Q: What surface of the target does the binder cover?

A: A mostly helical patch of a GntR family transcriptional regulator, where leucines and tyrosines lie among charged side chains. The binder, a 66-residue miniprotein, meets it with two helices and the loop between them. All structures and outcomes here are computed, not measured.

Q: These are the starting sequences.

Target: MLGWNADRRRPPNGADTGMKGSLTVAEAMPETGNGRDEEARAENVYQLVLEGIVTGTYAQGMRLRERELSELYNVSRIPVREAIQRLEQDGFVATFPRRGAVVRQLTLTDVNELFDVRLCLETFAARMAATRVAEGSDGGRLEELMEASKAAIDDERTDDVALISAELHAEIVRLSGNRLLIESVKPLFGRMRWIFGLAHNRSNELQRDEHTELCNAILKGKPDLAYSLAYSHIELGREPVLAGLAETLEP

Binder: NKKALILEAKDLRKDIVKLEGMVGKVEARMKSEKASKRDPDIVKFLKANIKGIKARLKRVIKAINS

Structure prediction before any mutation:
């Protein structure tokens, strides 16, 4: 009945997630079969639990019980167990001998480390994306995400701003065309969504302008400019995110 | 050719202005209550990139005039 809630969490029409193709690998799978059904279900459970972590439905430190998830998502325990194992490998969940699976506790150190990795990878990705656009690659999805970001900020839709910001950065990586990079950073974008969703004290007008300048440099095919703007955008965002989390997260 | 070099020089000048504007934004934040200990490194990074673009512009202008 309320399936639109998941749809309403998406950006406005035309601003689908930058990782839409990557995140929908299970949706690109052929009609359901035996082993393929279980793998597809495990991927769906992974995404549903990740969404719950990112949105706060599954709070930090909350225990994730296989039976309860199996009943909630109407699947057997096998895909739930596989999804939890993947979430642990990706750093969203920790398992303990007696407590089972628990949503991890983020720290300010985790936030700083995320920004350090973003400096290395997203600046390179921005330069490559701009190069590919200059060579004729289609930047239309990036342009759509840029416009969705502006709208969400102007409308003061804080949760949408965090989601769209993470998706915009993921689309820059996808547009870089480097498949190893795209696959390697998928869990990092989940962390980015999680962290941005938790942070409340950010300058939306400066973020909007920074996203616009960076995206335009890529869309106009200017690699050296895109590189410089990506670096400054990431570093300008670091302290506001840390400040927004300083009272809720441990060092 | 000369026409392509003139267009390149125009684009490089626009990029320099844009990055100099960004330096100004960071320097304004440095003087505000929202200053970050990382702001000097951001300025240093941007200034190094502006210097590189200016050097490239100088080479393009020299090629136009040769």

The first step is R38M, in the binder's second helix. Would it impair recognition of the target?

A: Yes, that is the prediction. Binder Arg38 rests against target Arg238 despite their like charges, whereas methionine only grazes target Glu235. The lost contact may outweigh any relief from repulsion. The starting design remains the reference, the best so far, on which each step builds.

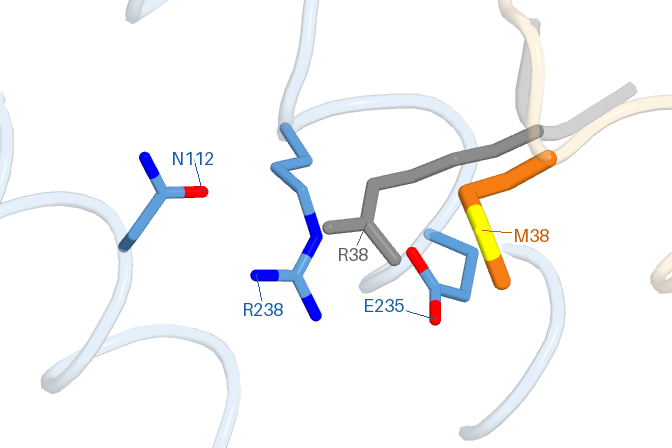
R38M near target Glu235 and Arg238, with the old side chain gray, the new one orange and target residues blue. The close-ups each come from a single predicted structure, whose polar contacts are dashed; a bond that most other predictions lack is treated as absent in the text.

Q: Say we put F45Y into the same helix. Gain, loss or no real change in binding?

A: A predicted loss. Binder Phe45 lies against target Tyr227, Ser228 and Tyr231. Tyrosine keeps both aromatic neighbors but loses Ser228, so its hydroxyl may shift the ring.

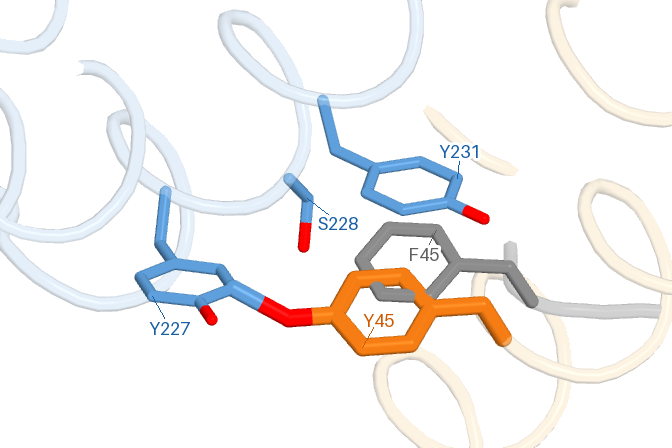
F45Y with target Tyr227, Ser228 and Tyr231.

Q: Does R38N leave binding increased, decreased or unchanged?

A: Decreased, in the prediction. Asparagine hydrogen-bonds to target Glu235, which apparently cannot make up for losing the long side chain against Arg238.

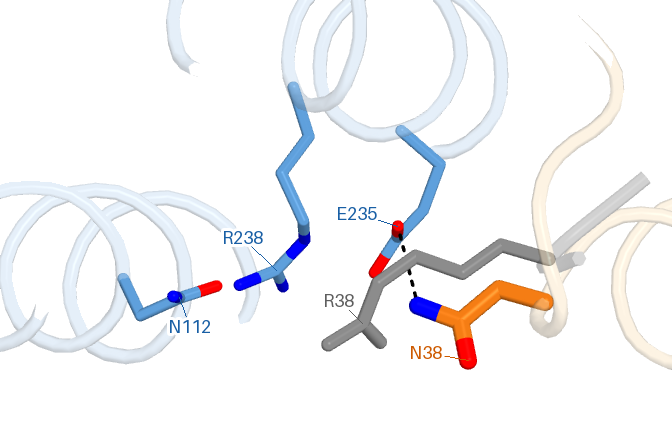
R38N with target Glu235 and Arg238.

Q: Is the S36Y variant, changed in the loop, going to bind worse?

A: Yes, it is expected to. Tyrosine keeps serine's contact with target Glu239 and adds Leu236, but binder Asp15 loses target Leu225. Bulk here may nudge the binder out of position.

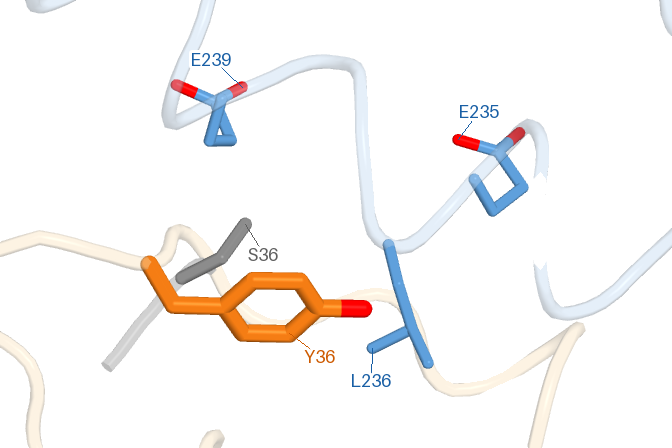
S36Y with target Leu236 and Glu239.

Q: K14E, in the first helix, would impair recognition. True?

A: Not true; recognition is predicted to improve. Neither side chain touches the target consistently, so contacts do not explain it. K14E enters the reference.

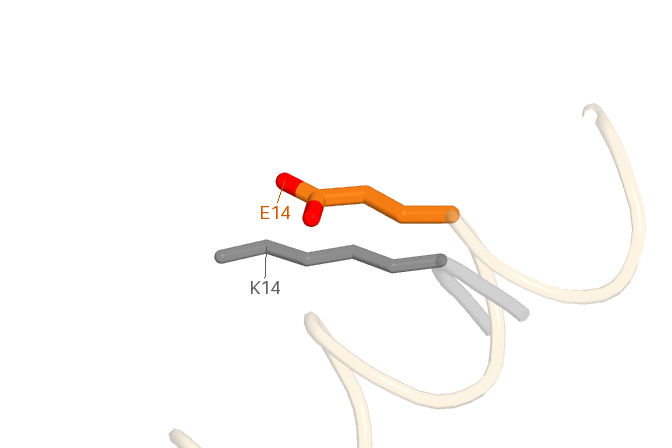
K14E, with no target residue close enough to draw.

Q: Say we make D11V/S36I. Gain, loss or neither?

A: A computed loss. Valine gives up Asp11's contact with target Lys222, and isoleucine at 36 trades target Glu239 for Leu236. Binder Arg29 also loses its hydrogen bond to the Leu236 backbone, though binder Arg38 gains a salt bridge to Glu235. Either change could be responsible.

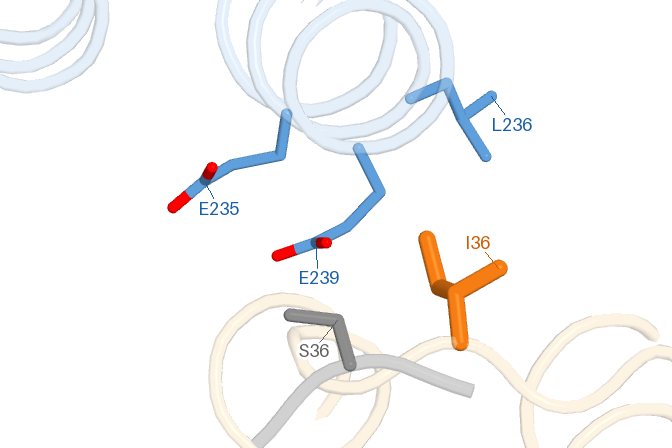
S36I with target Leu236 and Glu239.

Q: How would you classify binding with R38A?

A: As decreased, by prediction. Alanine loses target Arg238 and hardly reaches Glu235, again suggesting that arginine's reach matters.

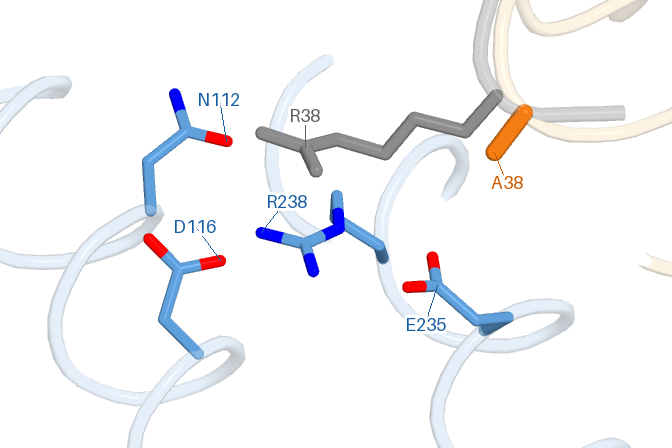
R38A with target Glu235 and Arg238.

Q: Will the F45W variant bind worse?

A: Yes, the modelled binding is worse. Tryptophan meets the same target residues as phenylalanine, Tyr227, Ser228 and Tyr231, so contacts give no clear reason. Perhaps the larger ring fits less comfortably.

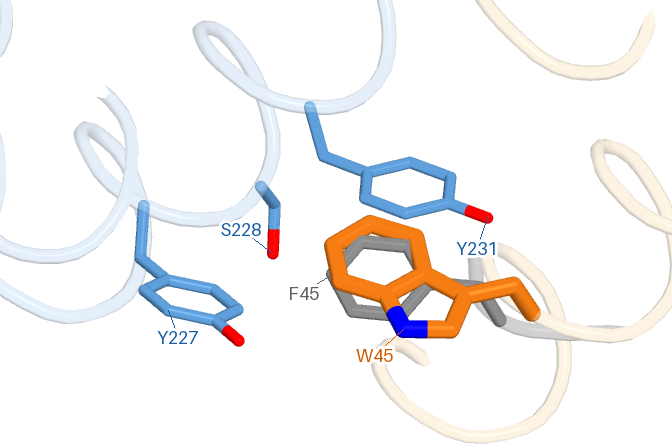
F45W with target Tyr227, Ser228 and Tyr231.

Q: K18V, in the first helix, would impair recognition. Is that so?

A: No, predicted recognition improves. Binder Lys18 forms a salt bridge with target Glu213 but sits near the like-charged Lys220. Valine still touches Glu213 and adds Leu229. Hydrophobic contact and less repulsion plausibly outweigh the lost bridge. K18V is kept.

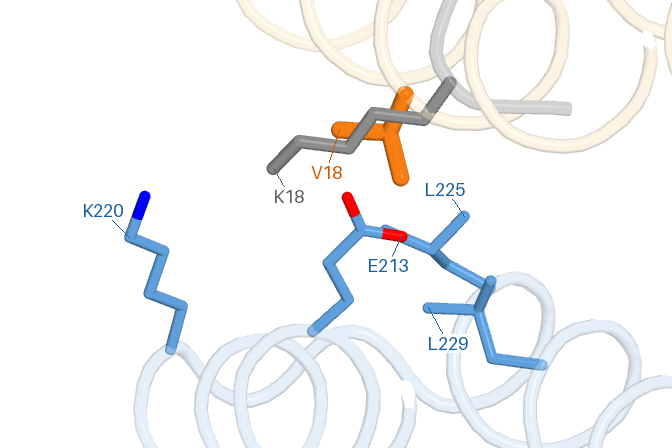
K18V with target Glu213, Lys220 and Leu229.

Q: Suppose we combine R38K/F45W. Gain or loss, if either?

A: A loss is predicted. Lysine sits against target Arg238 as arginine does, and tryptophan keeps phenylalanine's partners, so contacts reveal little. F45W is already unfavorable alone, leaving lysine's effect uncertain.

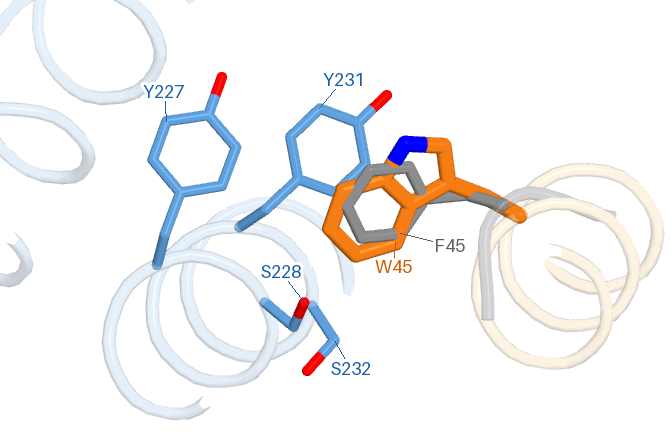
F45W with target Tyr227, Ser228, Tyr231 and Ser232.

Q: With D15N/M22R, both in the first helix, is binding increased, decreased or unchanged?

A: Increased, as computed. Asn15 replaces a salt bridge to target Lys222 with a hydrogen bond and touches Leu225. Where Met22 simply rests on target Ser232, arginine hydrogen-bonds to it and to the Leu229 backbone, touches Glu210 and forms a salt bridge with Glu213. Binder Asp11 also pairs with Lys222. Arginine suits this acidic area, but neither change is tested alone. Both join the reference.

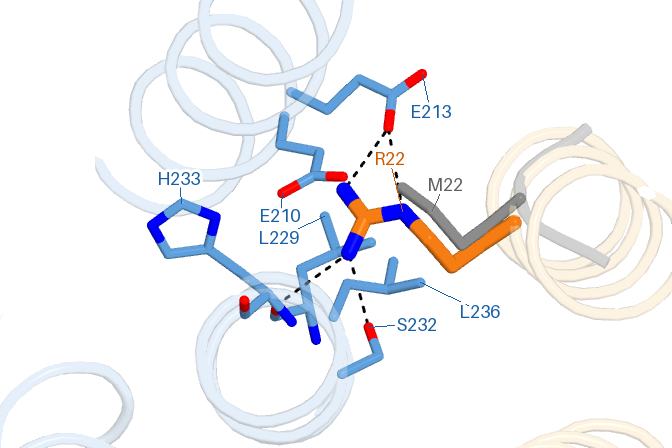
M22R with target Glu210, Glu213, Leu229 and Ser232.

Q: Is the V18Y variant going to bind worse?

A: Yes, worse in the model. Tyrosine contacts target Leu225 and Leu229, as valine now does, but binder Asn15 loses its hydrogen bond to Lys222, and binder Arg22 its bond to the Leu229 backbone. The ring may crowd these neighbors.

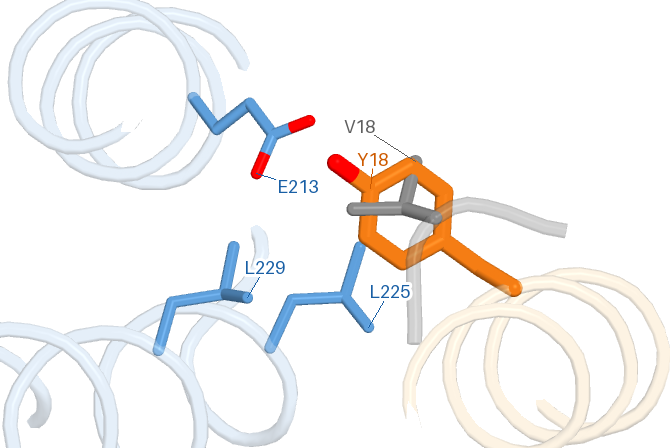
V18Y with target Glu213, Leu225 and Leu229.

Q: E14A/R38P would impair recognition. True?

A: True, according to the prediction. Binder Glu14 by now has a salt bridge with target Lys222, which alanine cannot make. Proline exchanges target Arg238 for Leu236 and may disturb its own helix. Their effects cannot be separated.

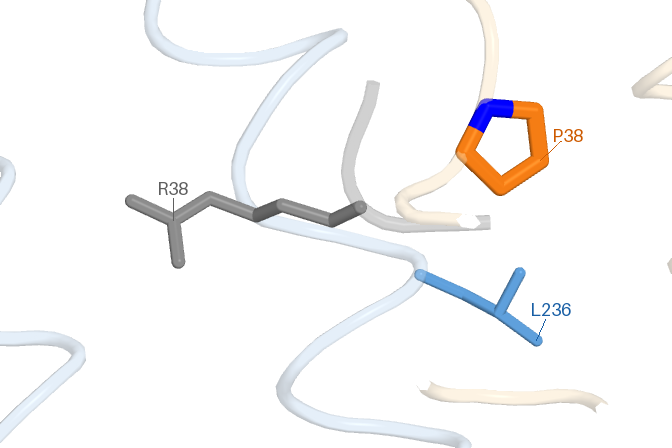
R38P near target Leu236, with the old binder laid onto the new pose.

Q: Say we introduce D11N in the first helix. Gain, loss or no real change?

A: No real change is predicted. The salt bridge to target Lys222 becomes a hydrogen bond, which seems to serve about equally. The reference keeps Asp11.

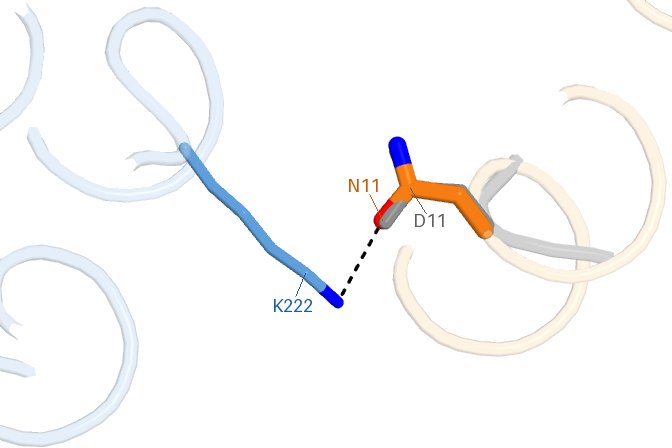
D11N with target Lys222.

Q: Classify the effect of R29Q, further along that helix.

A: Predicted binding is about unchanged. Binder Arg29 touches target Leu236 and hydrogen-bonds to its backbone, while glutamine only brushes Leu206 and Leu236. New contacts from binder Lys37 and Arg38 to target Glu239 may compensate. Arg29 stays.

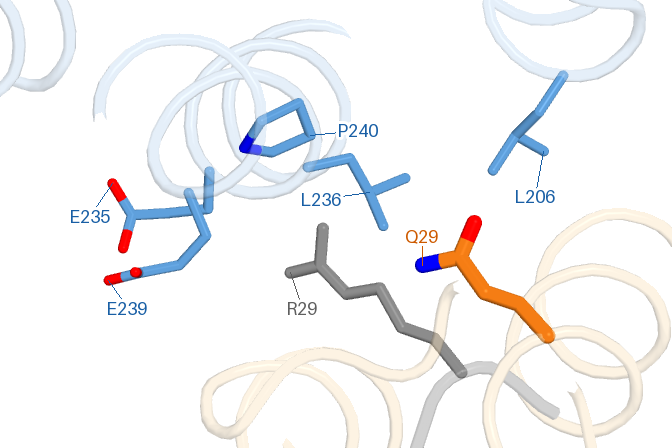
R29Q with target Leu206, Leu236 and Glu239.

Q: Will I53F, in the second helix, make binding worse?

A: No, better binding is expected. Isoleucine has no lasting contact with the target, while phenylalanine reaches Asp224 and Leu225. Binder Leu19 also gains target Ser228 and Leu229. The ring probably extends the hydrophobic interface, and I53F is carried forward.

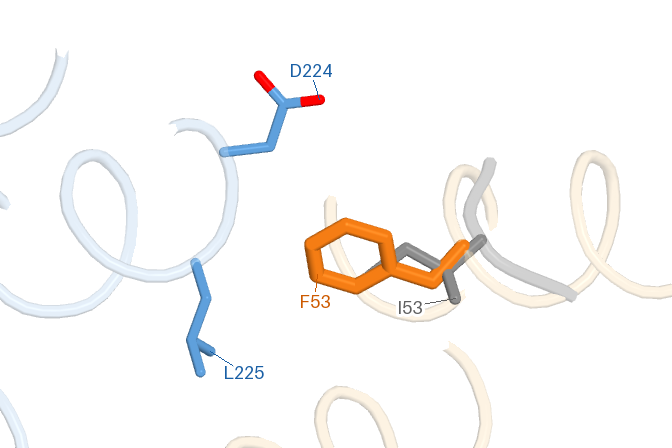
I53F with target Asp224 and Leu225.

Q: L19G/F53H would impair recognition. True or not?

A: True, and the predicted impairment is large. Glycine removes Leu19's contacts with target Leu225, Ser228 and Leu229, and may loosen the first helix. The more polar histidine scarcely meets Asp224 and Leu225. Both strip hydrophobic cover from Leu225, though their shares are unknown.

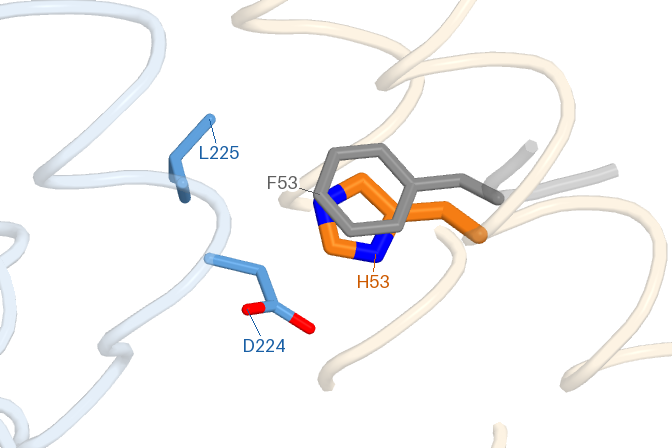
F53H with target Asp224 and Leu225.

Q: Say we place L46Y in the second helix. Gain, loss or neither?

A: A large predicted loss. Tyrosine keeps leucine's contact with target Ser232 and adds a hydrogen bond to it. However, binder Leu19 loses target Ser228 and Leu229, and binder Arg22 loses its bond to the Leu229 backbone. The ring probably needs more room than this spot offers.

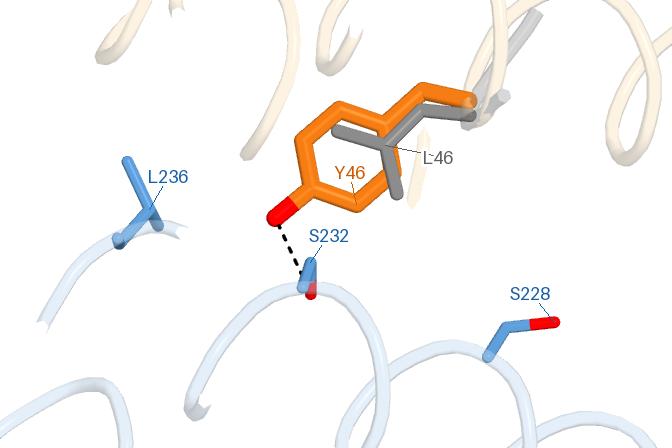
L46Y with target Ser228, Ser232 and Leu236.

Q: Which design is best overall?

A: The one carrying K14E/D15N/K18V/M22R/I53F. It is predicted to bind far better than the start, with a confidently modelled interface.

Final binder: NKKALILEAKDLRENIVVLEGRVGKVEARMKSEKASKRDPDIVKFLKANIKGFKARLKRVIKAINS

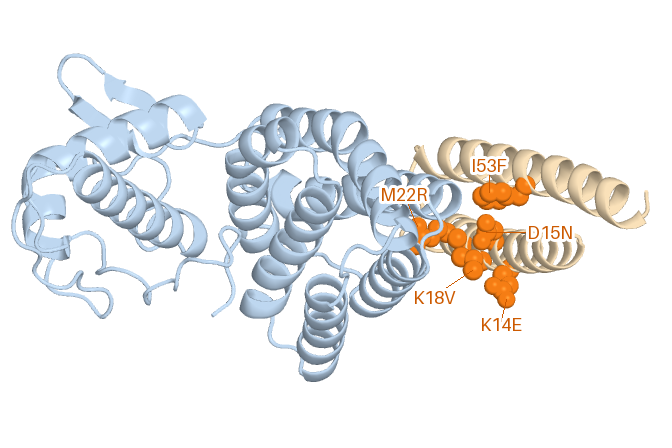
The final complex, with the target pale blue, the binder pale orange and side chains that differ from the start as orange spheres.

Q: What does this target want from a binder?

A: The predictions favor hydrophobic cover over target Leu225 and Leu229, supplied by binder Val18, Leu19 and Phe53. They also favor phenylalanine at binder position 45, against the target's tyrosines, and leucine at 46, against its Ser232.

Around that center, they favor acidic or neutral polar binder residues at 11, 14 and 15, facing target Lys222. Binder Arg22 suits the area around target Glu213 and Ser232. Arginine also fares best at binder position 38, where it ends up forming salt bridges with target Glu235 and Glu239, while position 29 tolerates glutamine.

They disfavor tyrosine at binder positions 18, 36, 45 and 46, tryptophan at 45, uncharged replacements at 38, and removing the hydrophobic side chains at 19 and 53 together. Added bulk is favored at 53, where it reaches new surface, but not where it appears to displace neighboring contacts.